The target is tRNA pseudouridine synthase A from Chloroflexota: MRNIALLLAYDGTDFIGSQLQNQGRSIQGALEAAWEELTQERRRFTLAGRTDAGVHAHGQVANVRGMTRHPLTTVVRGMNALLPADVRILAAREVDAEFHARYSATRREYRYLLDVEPVALPTLRQLTLHVEGRLDVAAMTVALPLLEGTHDFAAFTVQSPQQKSTVRTIYVAHVSEVELFGRRLIAIDLAANAFLQHMVRVIVGTMLQVGRGRMTAVQLQHVLEGRERKAAGRTAPAHGLTLTAVRYPSTLLCWDDV

The starting binder is a nanobody of 116 residues: EVQLQASGGGLVQAGGSLRLSCAASRSNFRYYDAGWYRQAPGKQRELVASIDLILIKIYPDSVKGRFAISRDNAENTVYLQMNSLKPEDTAVYYCNTGLPGGRDFWGQGTQVTVSS

The two are predicted to dock like this:
């Protein structure tokens, strides 16, 4: 029995999310179908983090346990030959039998991209959210770090009866100006131990209220402390969001060595 | 382990240019963010430029418009073009790789000295 970790990238536009469901295209479903065709084994893939419909990834991690005798280079090449063009395996590593892509992870990182130029760039429409009107980026830069630390983030998630805890630890909450092909964009970067459903997108939607002058930093603190979803902003569109990394203790998983 | 070697530093007059390069010892460089950092004596190490795998770039205001980061994934190399250099740019320059895990690997830096 082998345990294989896979580093994944995907364009989420045409997927109903990462998790397998009864209908529609999921990242998990695409991986499992390609695995079965390559190895003749029906195996369940575990993903480190759920991504909503339309959310992208540059650094998602999955693991699968199987009996295949293929070398890892054959797994990567073979899976990529069978996967649809919107999903790719970037790397594979053999991992300890106890490794679990979700539970072994210590950190998830997301980036949300805002296109703040007056006219949207159509070639970026699937990667960015175009913001109409003025956006006070300085106000957002001051406000967002207030969310760092361990807090109850109930205000920044959709309610679920199966949700056991809404307490999370945000390690990084940062706004920066970035450049892509010479175009100025605004990045909202969040790193945490884990995220609640829609949490990043609700935080971004709330930051848009800050950037539009509809919420102050003091009011943001009250939203966090009040723990009511109605006080936070609207959930931002999925297509601006990318899962950029999942981190593990280097003793469990490291992509740097070939 | 990944090893990073920064090179291309030297002595240059104010207003001049230098191009730094950083080569990784492993072939997986293309999966990571890469960055240039600098540290002047008595100062904390600070970000100078970063570039991710889809070429999103970040520059602090102190170098924006003067410095340009680029990458060559086929050569496992990242570059920093430094133009319009000022004496305050004098520092040891380091490169580092980003996620996952690469940000903890610091190679030997290269000295840049800008004289008036």

Residues are numbered sequentially along each chain, without an antibody numbering scheme. All structures and binding outcomes here are computed predictions, not measurements.

The site is a set of target strands and neighbouring loops. In the nanobody's CDR2, Leu53 and Ile54 rest against target His58, Ile56 meets target Leu113, Val178 and Leu180, and Ile58 also touches that valine. Binder Lys57 makes a backbone hydrogen bond with target Glu179, while binder Asp52 and Lys64 form salt bridges with target Arg111 and Glu177, respectively. CDR1 reaches target Leu90 and the acidic tail around Trp255, Asp256 and Asp257. In CDR3, Leu99 lies against target Ala245 and Arg247. Each variant is made from the best design so far, the incumbent, and compared with it.

The first variant combines Asn28→Phe in CDR1 with Ile56→Asp in CDR2, and it ranks lower than the starting design. Binder Asn28 hydrogen-bonds to the backbone of target Trp255, which a phenylalanine side chain cannot do. Aspartate at 56 would put a charge among the nonpolar target residues Leu113, Val178 and Leu180, where shedding its water is likely to be costly. The variant has no reliable predicted pose, so these explanations are inferences, and either substitution could be responsible.

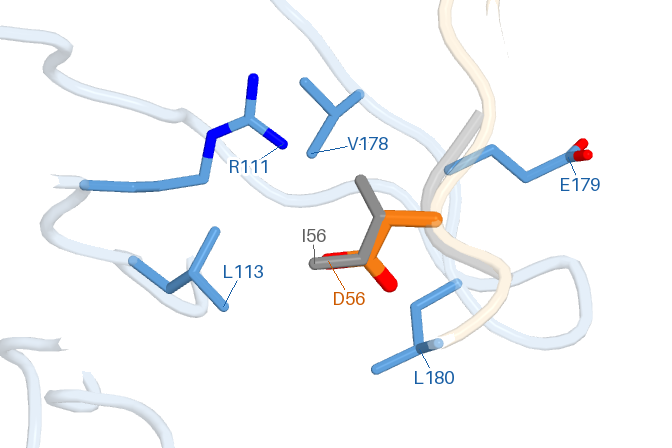
Ile56→Asp is overlaid on the earlier pose near target Leu113, Val178 and Leu180, with the old side chain gray, the new one orange and target residues blue. Throughout, dashed lines are the polar contacts of just the one model drawn; the text counts only contacts that most of the models share.

Leu99→Glu, in CDR3, also ranks lower. The leucine lies against target Ala245 and Arg247, and one might expect a glutamate to pair with that arginine. No dependable arrangement of the complex emerges, however. Plausibly the position needs nonpolar contact more than it needs a complementary charge.

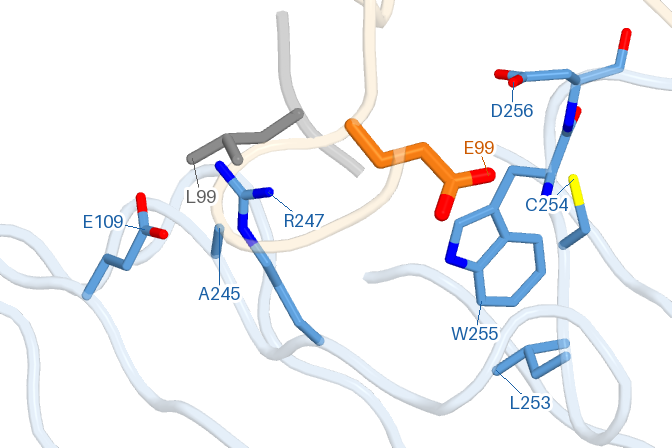
Leu99→Glu is overlaid on the earlier pose beside target Ala245, Arg247 and Trp255.

With Ile54→Leu in CDR2, the design ranks lower. The isoleucine sits against target His58, whereas the leucine variant cannot be placed with confidence. The two residues share size and hydrophobicity but branch at different carbons, which suggests that shape matters here.

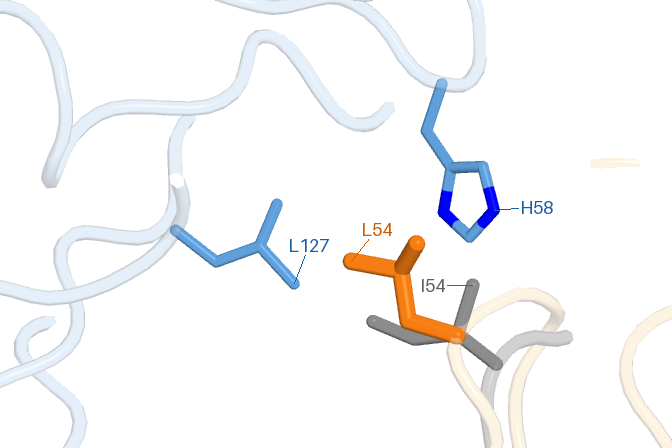
Ile54→Leu is shown with target His58 and Leu127.

Pairing Ile54→Val with Arg103→Phe in CDR3 gives a variant that ranks lower. Valine shortens the side chain that meets target His58, and phenylalanine replaces an arginine with no consistent target partner. The resulting pose is uncertain, and this pair alone cannot tell us which substitution does the harm.

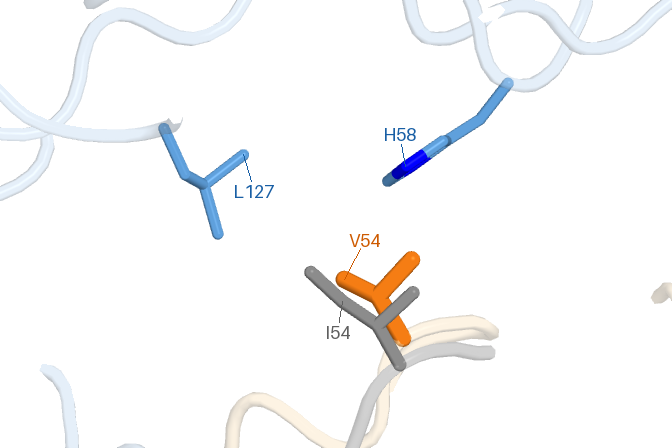
Ile54→Val is overlaid on the earlier pose next to target His58 and Leu127.

Ile54→Val on its own ranks lower too, again without a trustworthy pose. The valine is therefore enough to cause a drop, while the effect of Phe103 stays unknown. Valine keeps isoleucine's branching but lacks a carbon, and leucine keeps the carbon but moves the branch. The fit against target His58 seems to need both reach and shape.

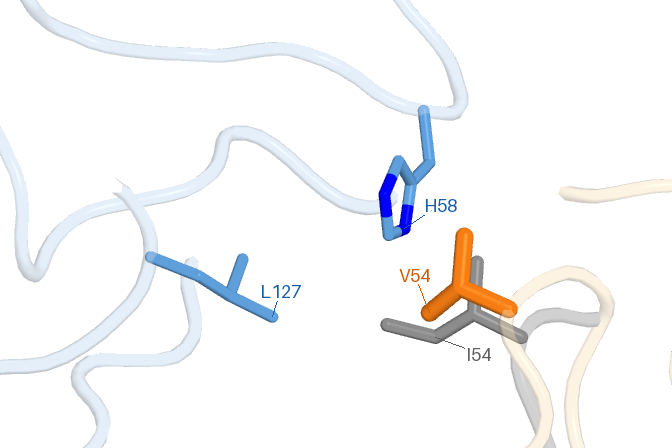
Ile54→Val is shown beside target His58 and Leu127.

Gly98→Arg, in CDR3, ranks higher and becomes the incumbent. The glycine has no stable target contact, and the new arginine lies near target Arg247. Like charges should repel, so this proximity does not explain the gain. Further along the loop, however, binder Gly102 acquires a backbone hydrogen bond to that same target arginine. Replacing a flexible glycine may favor a loop conformation that allows this bond.

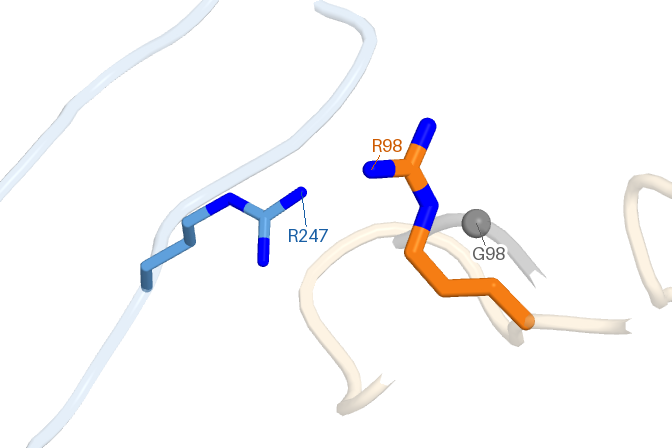
Gly98→Arg is shown with target Arg247.

On the incumbent carrying Arg98, Phe105→Lys in CDR3 ranks far lower. The phenylalanine ring lies against target Asp256. Lysine could in principle form a salt bridge there, but the variant finds no convincing pose. The broad, rigid ring may provide packing, or support for CDR3, that a flexible charged chain cannot.

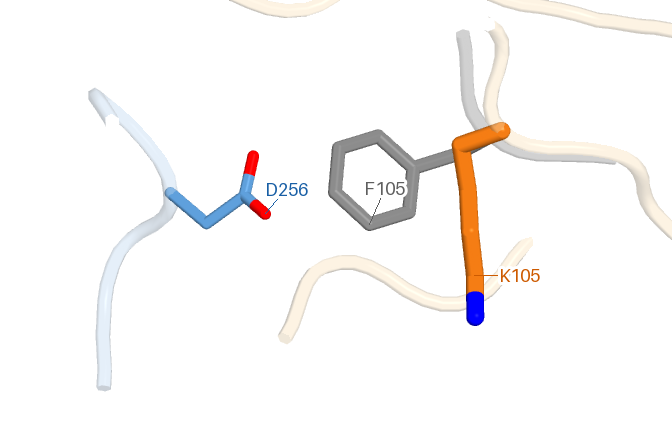
Phe105→Lys is overlaid on the earlier pose beside target Asp256.

Another CDR3 substitution, Pro100→Tyr, ranks far lower. The proline nestles against target His58 and, like any proline, restricts its own backbone. Tyrosine lifts that restraint and needs much more room. Crowding or a change in loop shape could account for the loss, though the new pose is too uncertain to distinguish them.

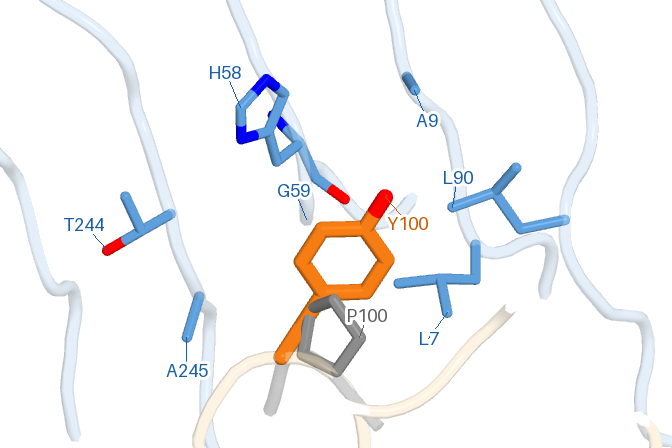
Pro100→Tyr is overlaid on the earlier pose among target residues including Leu7, His58 and Leu90.

Next door, Gly101→Leu ranks far lower as well. The glycine only grazes target Ala245, Val246, Arg247 and Trp255, and the leucine variant has no reliable placement. Light contact need not mean spare room: glycine may be what lets the loop pass so close to the target, or adopt backbone angles that other residues resist.

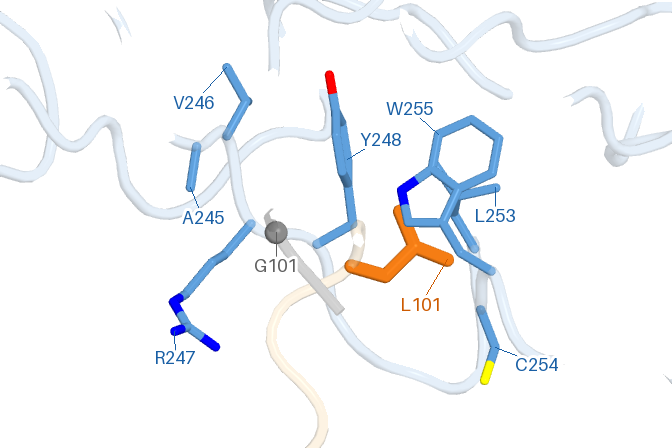
Gly101→Leu is overlaid on the earlier pose near target Ala245, Val246, Arg247 and Trp255.

A variant with Ile54→Phe and Leu55→Lys, both in CDR2, ranks far lower. In the incumbent, Ile54 touches target His58 and Leu127, and Leu55 leans on target Phe181. The substitutions bring a bulky ring to a position already sensitive to shape and a charge to a hydrophobic contact. Both are plausible liabilities, but they are not separated, and no clear pose results.

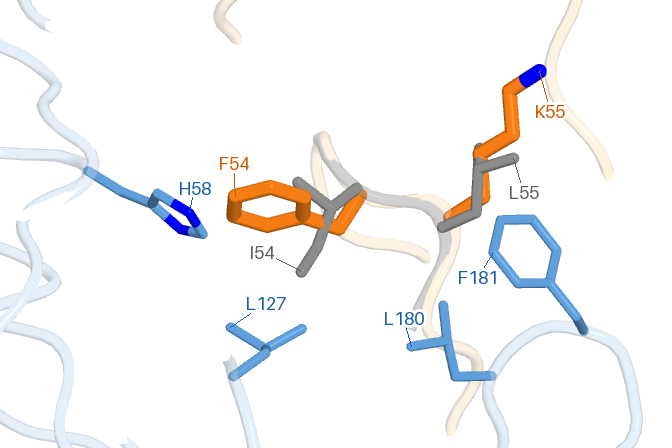
Ile54→Phe and Leu55→Lys are overlaid on the earlier pose with target His58, Leu127, Leu180 and Phe181.

Together, Leu53→Val in CDR2 and Arg98→Met in CDR3 rank far lower, leaving the binder's placement in doubt. Valine may fall short of target His58, which Leu53 reaches. Methionine removes the positive charge near target Arg247, but may also forfeit whatever arginine does for the loop. Any relief of repulsion is evidently not enough to carry the pair.

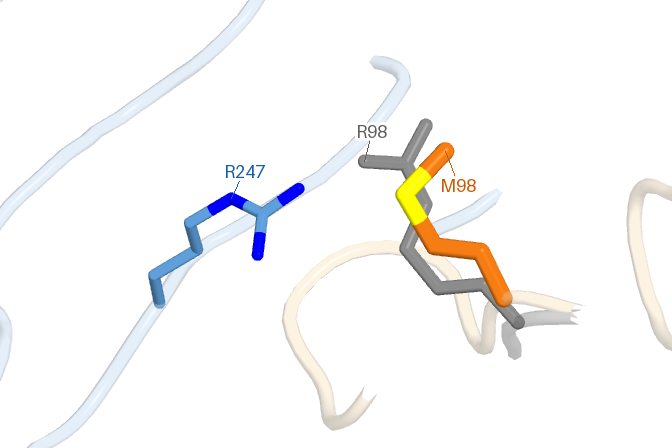
Arg98→Met is overlaid on the earlier pose beside target Arg247.

The CDR2 combination of Asp52→Val and Ile56→Met ranks far lower. Binder Asp52, salt-bridged to target Arg111 at the start, only brushes it in the incumbent, while Ile56 still sits against target Leu113, Val178 and Leu180. Methionine is hydrophobic but longer and more flexible, so it may fit this patch less well. The aspartate could also help shape CDR2. With two changes and no credible pose, the cause stays open.

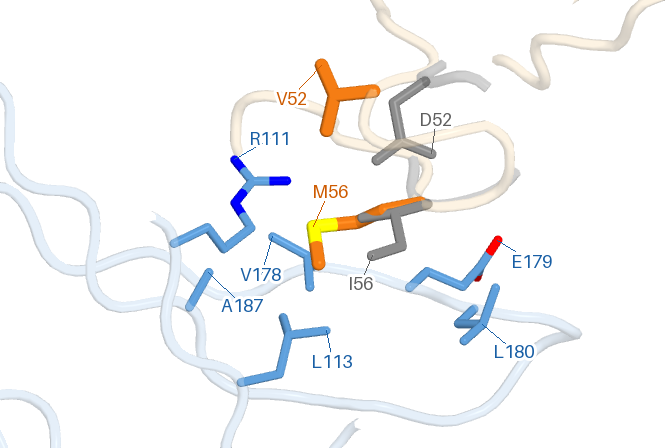
Asp52→Val and Ile56→Met are overlaid on the earlier pose near target Arg111, Leu113, Val178 and Leu180.

With Tyr32→Arg in CDR1, the design ranks far higher and takes over as incumbent. Although the tyrosine touches target Trp255 and Asp256 in the starting design, it has no lasting contact once Arg98 is present. Arginine at 32 forms a salt bridge with target Asp256. Its long, positively charged side chain suits the acidic tail, and probably turns an idle position into an anchor.

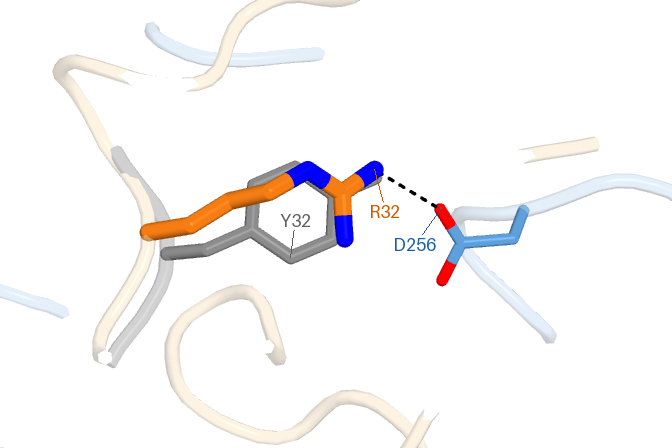
Tyr32→Arg is shown with target Asp256.

At the same position, Arg32→Ile ranks lower, so the arginine stays. The salt bridge with target Asp256 disappears, and isoleucine makes no steady contact in its place. Both an aromatic and an aliphatic residue now trail arginine here, supporting the inference that charge and reach supply the benefit.

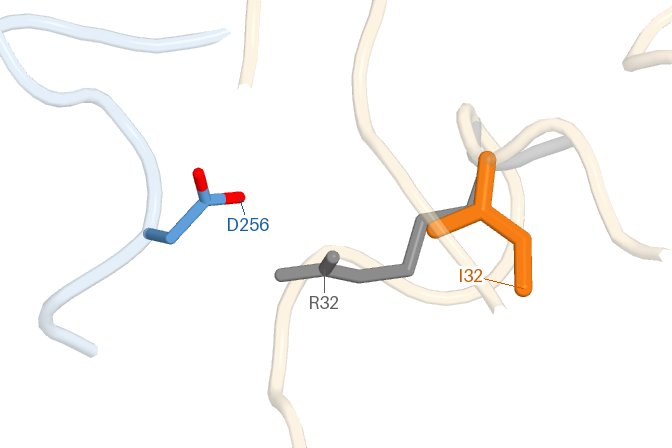
Arg32→Ile is shown beside target Asp256.

Arg26→Ser in CDR1, combined with Ile58→Thr in CDR2, ranks higher, and both substitutions are kept. Binder Arg26 has already lost its initial salt bridge with target Asp257, and serine likewise has no regular partner. Threonine trades the isoleucine's packing on target Val178 for glancing contact with Glu177 and Val178. Meanwhile Glu1, in the binder's framework, gains a backbone-to-backbone hydrogen bond with target Asp257. That bond may contribute, but the contacts at the substituted positions do not explain the improvement, and neither change can be credited alone.

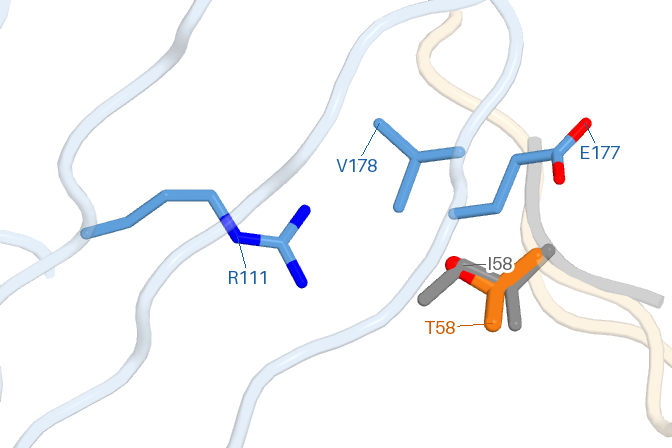
Ile58→Thr is shown with target Arg111, Glu177 and Val178.

The best design overall carries Arg26→Ser, Tyr32→Arg, Ile58→Thr and Gly98→Arg. It ranks far higher than the start, and its interface is predicted with confidence.

Its sequence is: EVQLQASGGGLVQAGGSLRLSCAASSSNFRYRDAGWYRQAPGKQRELVASIDLILIKTYPDSVKGRFAISRDNAENTVYLQMNSLKPEDTAVYYCNTRLPGGRDFWGQGTQVTVSS

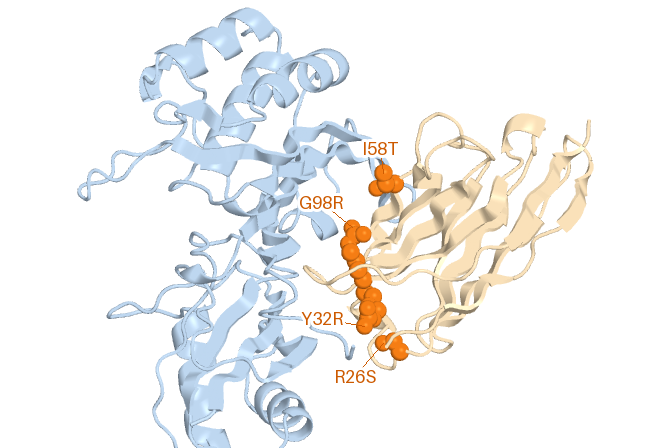
The whole final complex shows the target in pale blue and the binder in pale orange, with side chains that differ from the start as orange spheres.

For this target, the predictions favor a CDR2 with closely fitted aliphatic side chains: Leu53 and Ile54 on target His58, Ile54 also on target Leu127, Leu55 on target Phe181, and Ile56 on target Leu113, Val178 and Leu180. The evidence is most direct at binder position 54, where even leucine and valine rank lower. In CDR3 they favor arginine at 98, leucine at 99, proline at 100, glycine at 101 and phenylalanine at 105. In the final complex, Leu99 meets target Trp255, Pro100 meets target Leu7 and His58, and Phe105 lies against target Asp256.

At the acidic tail, the predictions favor a long positive side chain at binder position 32, where arginine pairs with target Asp256. Backbone hydrogen bonds from binder Glu1, Lys57 and Gly102 to target Asp257, Glu179 and Arg247, respectively, also support the modelled interface, so loop conformation deserves attention alongside side-chain chemistry. The changes to avoid are added bulk at binder positions 100 and 101, reshaping of Ile54, and charges in place of hydrophobic contacts. That last warning rests on single substitutions at 99 and 105, both near an opposite charge on the target, and more tentatively on paired substitutions involving 55 and 56.